Mutations in a minibinder against a ChrB C-terminal domain-containing protein

The starting design is a helical minibinder of 76 residues that rests mainly its second and third helices against the target, a ChrB C-terminal domain-containing protein. All structures here, and all verdicts on whether binding rises, falls or holds, are computed rather than measured.

Target sequence: MKWVTRLYVHVDRTACPWLIKRFVDPKAEFLFVLVEKIEETVKKEKAIPYDAPGVELGHHGGKCSFDAIVEKYKIKDTAVLELAKIVRAADTDTMEAAPEAAGLEAIMTGLGIVSKDDYETIAKASLVYDAFYTNCKLRLIREKYKAEIEKLDRKEQREFLRKKLME

Starting binder: SMTPKEELERLERYYKAAKKAGDKKAGEIARVAFRDLISRNRYGVMPEADRRILRASFAGRVGADELLALGRKFLL

Structure prediction before any mutation:
């Protein structure tokens, strides 16, 4: 399926390609156009628009396009839901809502500057989102198994966490 | 082909026409176009306070007039 958003991606428009590719459409093809070309491109390419004015998969009620995709495709992965909080905070300038948000914004700024185009930016960004997703899983595992982990030494804790990540 | 200054001037004309016509959809497109133009040309070199203005515009907290003023500050 073809997906289209605004040219010169940042935060939400780097996070959404990762989410779409991993959880919605493994065969996704991404198109990046000026905002005034979105409607035309949707018609010509039969593309699904996201993070653009007036689209279903756009910002709404203090939520970002990442949130809209999670809701529409009924993504229940709890680590994705934790990652959504980080993306929303960075994208809507509510940095206090997630401690990772300022770091994410800074990384995406750097990637946007050094990348030659949006395709390179989203490719490099996917490693960052894979790492954040894994850290969200680790946070959830530590919370769920707190009592069991507290009984383990440092080596045992690492082994336990690695085992739970692979489940 | 267009410089960022020329593009800002084109978008300003588009925005003013949309506002005069009461075209809210075209007005919102202009608002986002101002932000995207500023971002792709100056985001990495502008002060943090100005970058926060661009981020806050997603939540509808920053209108087209404010973004046009920011564009004139950094692209002209």

The binder's helix 2 runs from target Glu36, Glu39 and Pro53, past Arg6 and Tyr8, to His10 and Glu105. Helix 3 meets target His59, Asp93, Met95 and Glu105, while helix 1 reaches target Glu36. Each mutant is compared with the parent sequence, the best design up to that point.

What does Arg61→Lys do to a binder loop whose arginine hydrogen-bonds to the backbone of target Thr92? Predicted affinity is lower, so Arg61 stays. The mutant has no reliable modelled pose from which to read a cause.

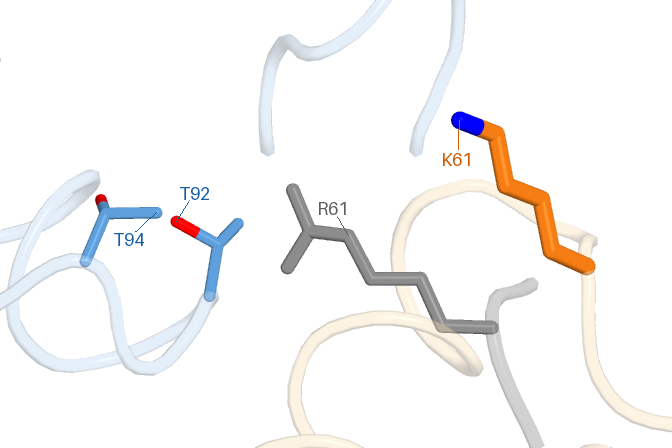
Arg61→Lys beside target Thr92 and Thr94, with the old side chain gray, the new one orange and target residues blue. Dashes in these pictures mark polar contacts in a single prediction; the discussion ignores those that don't recur across predictions.

Binder Phe58, in helix 3, lies against target His59, so how does Phe58→Arg fare? It is predicted to bind better and becomes the parent sequence. The arginine forms a salt bridge with target Asp91, touches His10 and makes a backbone hydrogen bond to His59. Pairing with the acid probably outweighs the nearness of positive target Arg13.

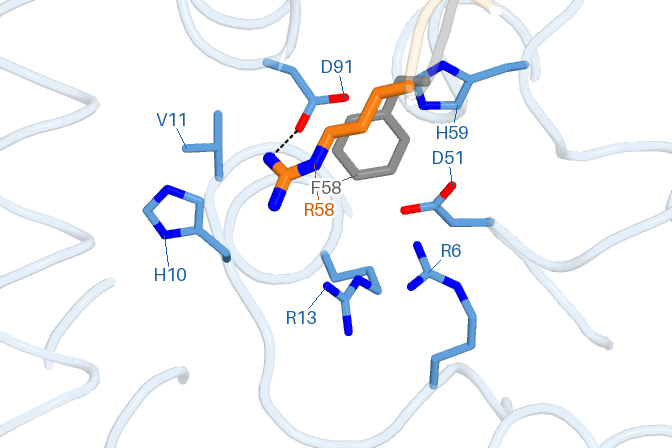
Phe58→Arg among target His10, Arg13, His59 and Asp91.

What if that arginine is replaced through Arg58→Lys, along with Ser39→Met at a helix 2 position with no steady contact? Predicted affinity is about the same, and the pair is not kept. Met39 reaches target His10, while Lys58 pairs with target Asp12, Asp51 and Asp91. The mutations could both be neutral, or they could cancel.

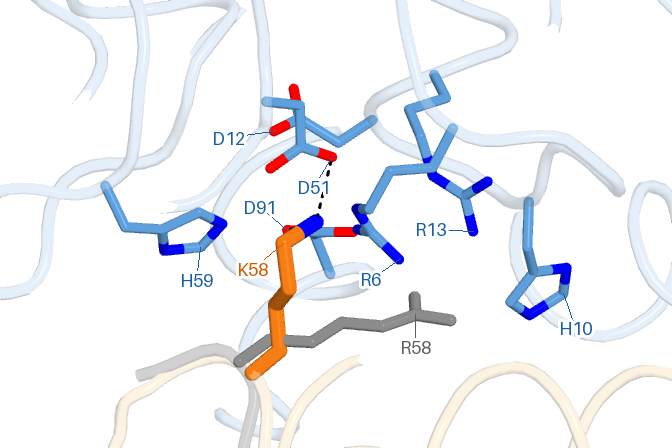
Arg58→Lys with target Asp12, Asp51, His59 and Asp91.

How does Ser39→Met do alone? This mutant is expected to be a stronger binder and is carried forward. The longer, nonpolar side chain settles against target His10, as does binder Tyr43, and binder Arg58 gains a salt bridge to target Asp12. Methionine probably fills space that serine leaves open, a benefit Lys58 apparently offsets in the previous mutant.

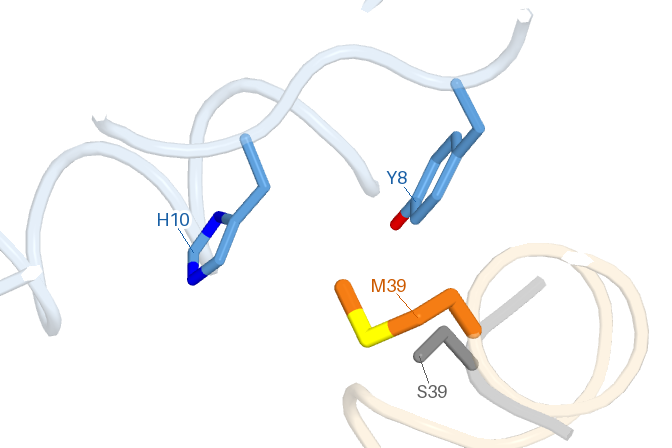
Ser39→Met next to target Tyr8 and His10.

With binder Arg58 now bridging target Asp12, Asp51 and Asp91, and binder Arg61 bonded to target Thr92, what follows from Arg58→His plus Arg61→Asp? The pair is predicted to weaken binding and is dropped. His58 makes hydrogen bonds in place of the salt bridges, and Asp61 finds no lasting partner. Losing positive charge near an acidic surface may be the cost, though neither mutation is isolated.

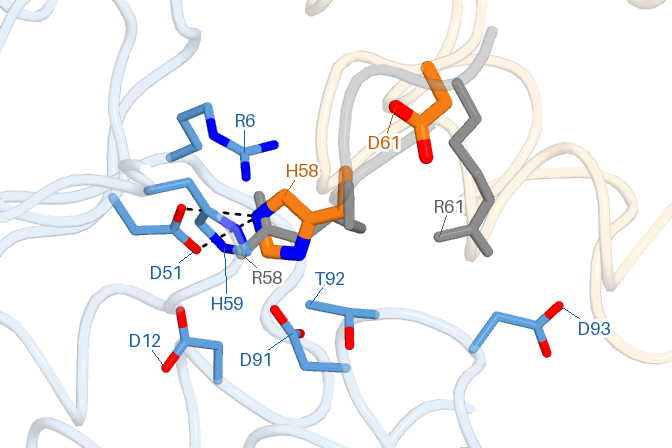
Arg58→His and Arg61→Asp near target Asp51, His59, Asp91 and Thr92.

What comes of Tyr14→Lys, at a helix 1 site with no steady contact, together with Arg35→His, where a helix 2 arginine sits near target Arg6 and Arg13? Predicted affinity is higher, and both join the parent sequence. Lys14 forms a salt bridge with target Glu36, while His35 only grazes the two arginines. The gain may come from added attraction, reduced repulsion or both.

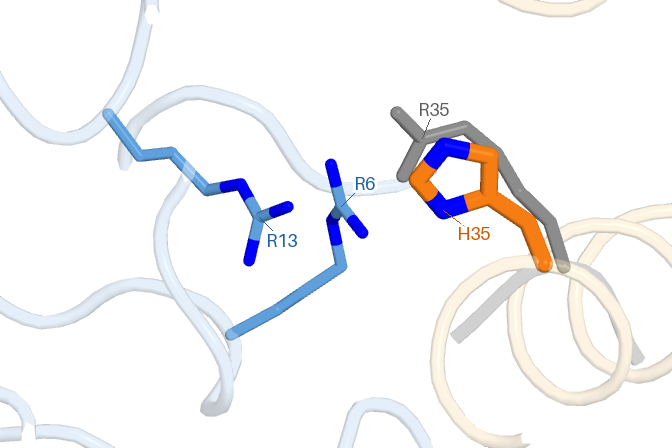
Arg35→His beside target Arg6 and Arg13.

Binder Arg55, in helix 3, pairs with target Asp93 and Glu105 and leans on Met95, so what does Arg55→Tyr do? The mutant is predicted to bind worse, and Arg55 stays. Tyrosine touches the same residues and hydrogen-bonds to target Glu105, but a neutral ring cannot form the salt bridges, which likely explains the loss.

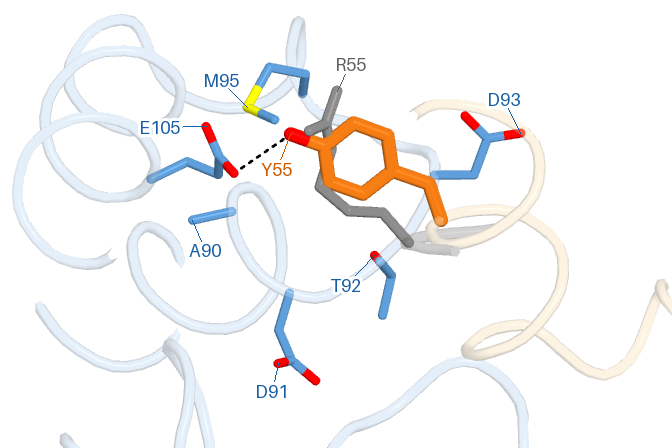
Arg55→Tyr with target Asp93, Met95 and Glu105.

What happens when Arg55→Lys and Arg58→Tyr replace both of these acid-pairing arginines at once? Predicted affinity is far lower, and neither is kept. Lys55 retains a salt bridge to target Glu105 but not to Asp93, and Tyr58 merely rests on target His59. Weakening both acidic sites together probably accounts for the size of the drop.

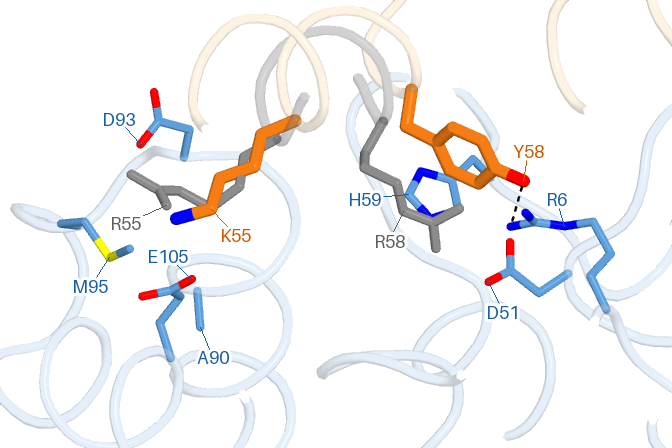
Arg55→Lys and Arg58→Tyr among target Asp51, His59, Asp93 and Glu105.

How does Arg58→Lys alone compare, at the site formed by target Asp12, Asp51, His59 and Asp91? It is expected to be a weaker binder, so the parent sequence stands. Lysine still pairs with target Asp51 and Asp91, but loses Asp12 and a hydrogen bond to His59. Charge alone seems insufficient here, where arginine's broad guanidinium group can engage more partners at once.

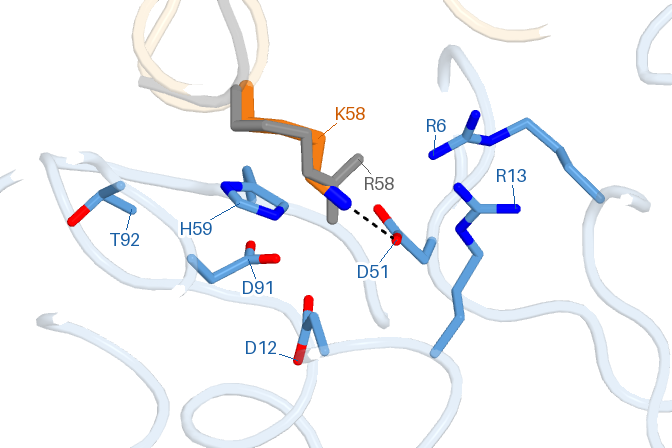
Arg58→Lys amid target Asp12, Asp51, His59, Asp91 and Thr92.

In helix 2, binder Asp36 forms a salt bridge with target Arg6, so what is the effect of Asp36→Gln? It is predicted to weaken binding and is set aside. Glutamine lies against target Tyr8, Leu34 and Val35, bonding to the Val35 backbone, while binder Ile29 loses touch with target Val35 and Glu36. The new contacts apparently do not repay the lost charge pair and packing.

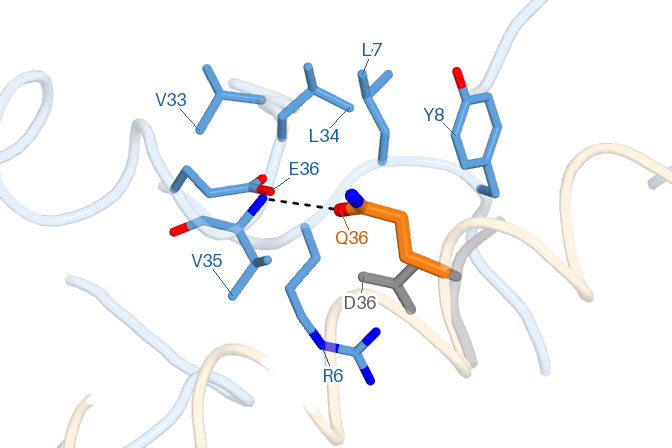
Asp36→Gln near target Arg6, Tyr8, Leu34 and Val35.

What about Met39→Val, where the methionine now rests against target Tyr8 and His10? Predicted affinity is lower, and Met39 remains. Valine scarcely reaches target Tyr8, and binder Tyr43 loses its contact with target His10. Since serine and valine both trail methionine, the position seems to need length as well as nonpolar character.

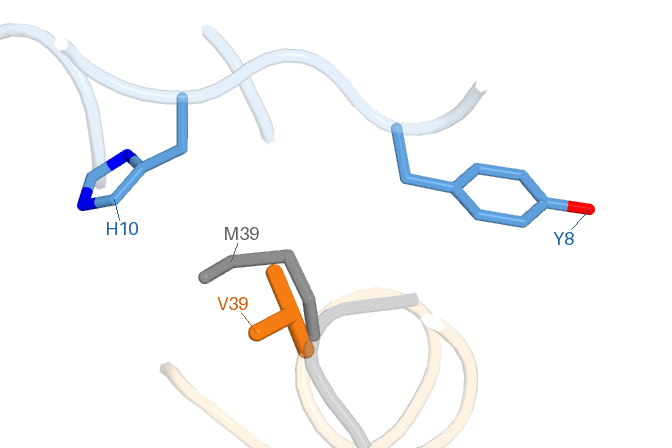
Met39→Val beside target Tyr8 and His10.

How do Arg58→Lys and Arg61→Lys fare together, replacing the arginines at the target's aspartate cluster and Thr92 backbone? The mutant is predicted to bind worse and is not kept. Lys58 pairs only with Asp91 among the target's acids, and Lys61 holds no steady contact. This agrees with the result for each mutation alone.

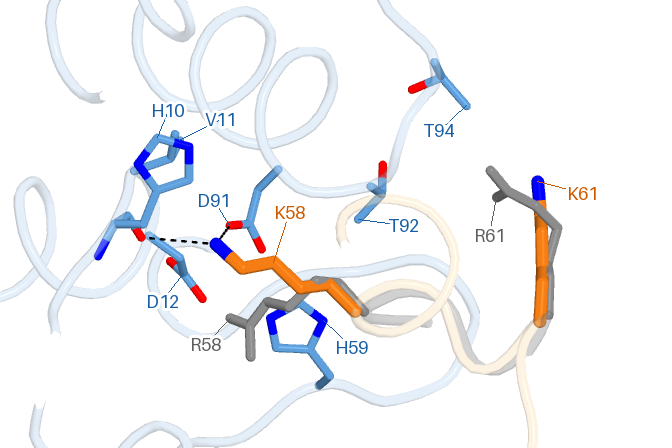
Arg58→Lys and Arg61→Lys with target Asp12, His59, Asp91 and Thr92.

Binder Arg40, in helix 2, both touches and hydrogen-bonds to target Tyr8, so what does Arg40→Met change? Predicted affinity is essentially unchanged, and the parent sequence keeps Arg40. Methionine gives up the hydrogen bond but still lies against the ring, suggesting that packing by a long side chain is enough here.

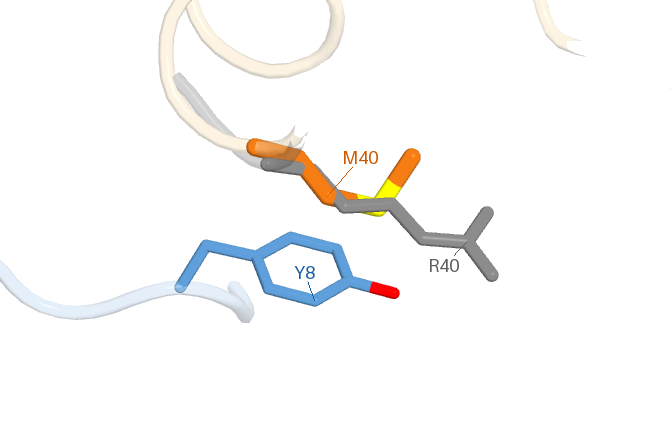
Arg40→Met next to target Tyr8.

What results from Tyr43→Arg in helix 2, where the tyrosine contacts target His10, Glu105 and Thr109 and hydrogen-bonds to Glu105? A weaker binder is expected, so Tyr43 stays. The arginine finds no stable partner, and binder Arg55 loses its salt bridge to target Glu105. The ring probably supplies a fit that a flexible positive side chain cannot, even with an acid nearby.

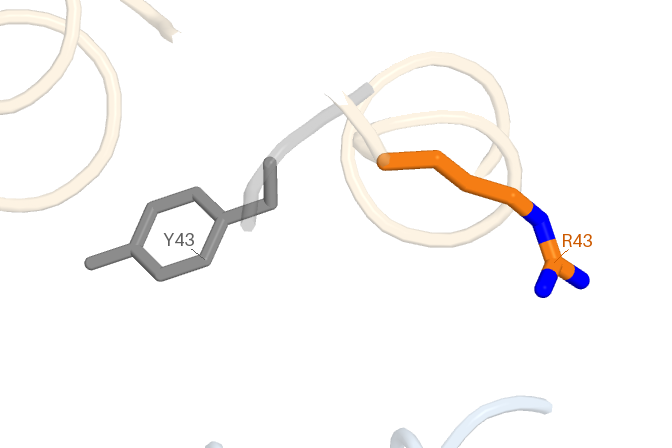
Tyr43→Arg, with the old binder laid onto the new pose and no target residue close enough to draw.

How does Arg61→Asn do at the loop position that bonds to the backbone of target Thr92? It is predicted to bind about as well, and the parent sequence is retained. Asparagine makes no lasting contact, so that hydrogen bond appears dispensable. The contacts do not explain why lysine fares worse here.

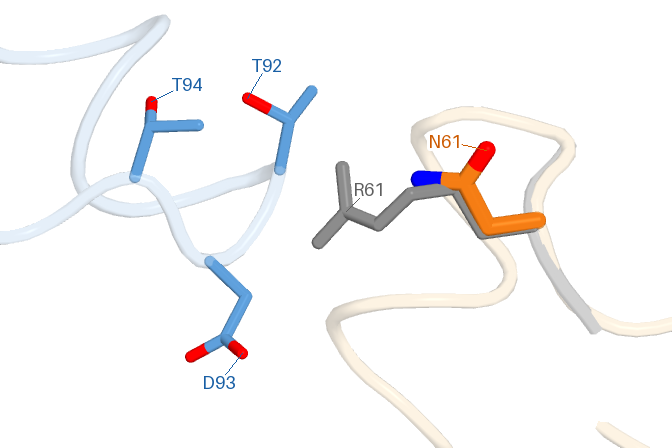
Arg61→Asn near target Thr92, Asp93 and Thr94.

What happens with Ala33→Trp, at a helix 2 site that just brushes target Val35, combined with Arg55→Gln, at the site that pairs with target Asp93 and Glu105? The mutant is predicted to bind far worse and is dropped. Trp33 still only brushes target Val35. Gln55 bonds to the backbone of target Ala90 but makes neither salt bridge, and binder Lys14 and Lys25 lose theirs too. The missing charge at 55 is a likely contributor, though tryptophan may share the blame.

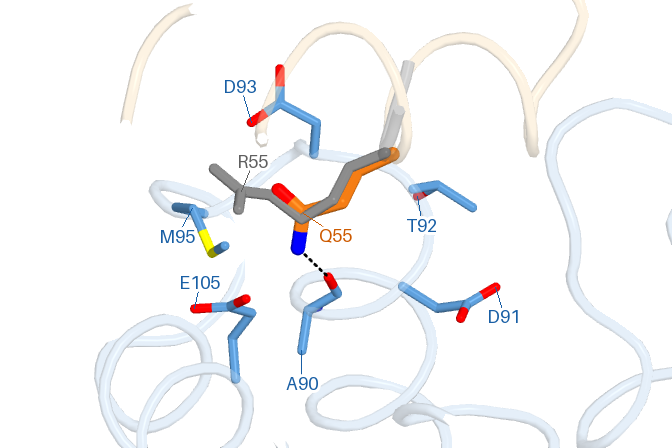
Arg55→Gln among target Ala90, Asp93, Met95 and Glu105.

Binder Gly44 in helix 2 hardly meets target Thr109 and Ile113, and binder Ala56 in helix 3 hardly meets target Thr92 and Asp93, so what do Gly44→Ala and Ala56→Glu do? Together they are predicted to strengthen binding, and both are carried forward. Ala44 sits against target Ile113, Glu56 touches target Asp93 despite their like charges, and binder Arg51 gains bonds to target Glu105 and Thr109. Added packing and alanine's preference for helices may help, but the credit cannot be divided.

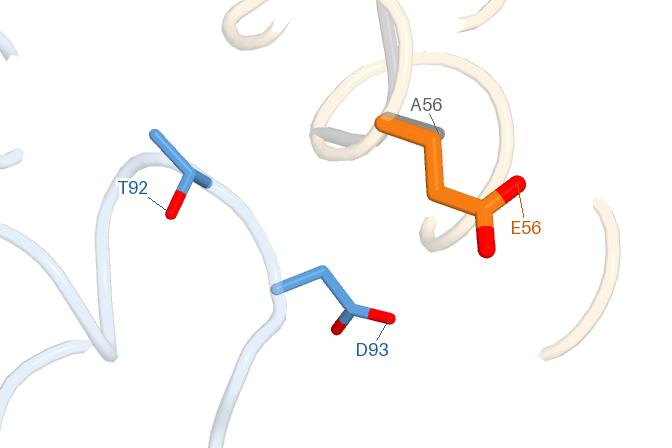
Ala56→Glu beside target Thr92 and Asp93.

What follows in helix 2 from Lys25→Arg, where lysine pairs with target Glu39, plus His35→Asp, where histidine grazes target Arg6 and Arg13? Predicted affinity is far lower, and neither is adopted. Arg25 loses the salt bridge and only skims target Pro53, while Asp35 finds no steady partner. Binder Arg51 also loses its bond to target Thr109. These losses may contribute, but they do not clearly explain so large a drop.

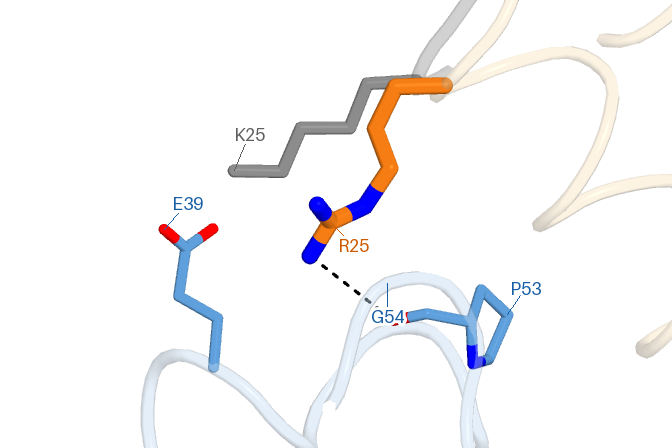
Lys25→Arg near target Glu39, Pro53 and Gly54.

The best design overall carries Tyr14→Lys, Arg35→His, Ser39→Met, Gly44→Ala, Ala56→Glu and Phe58→Arg, and is predicted to bind far better than the start.

Its sequence: SMTPKEELERLERKYKAAKKAGDKKAGEIARVAFHDLIMRNRYAVMPEADRRILRESRAGRVGADELLALGRKFLL

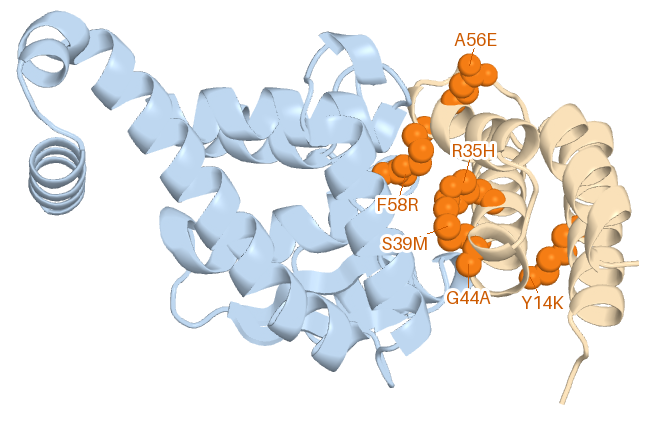
The final complex, with the target pale blue, the binder pale orange and side chains that differ from the start as orange spheres.

Against this target, the predictions favor two arginines on binder helix 3: Arg58 for target Asp12, Asp51, His59 and Asp91, and Arg55 for target Asp93 and Glu105. On helix 2 they favor an acid at 36 for target Arg6, a long nonpolar side chain at 39 for target Tyr8 and His10, and tyrosine at 43 for target His10 and Glu105. With less certainty, because they were changed only in pairs, they favor binder lysines at 14 and 25 facing target Glu36 and Glu39, histidine over a charged residue at binder position 35, and alanine at 44 with glutamate at 56.

Binder position 40 tolerates methionine, and 61 tolerates asparagine though not lysine. The predictions argue against removing the charge at binder positions 36, 55 or 58, shortening 39, trading the ring at 43 for arginine, or assuming that lysine and arginine are interchangeable.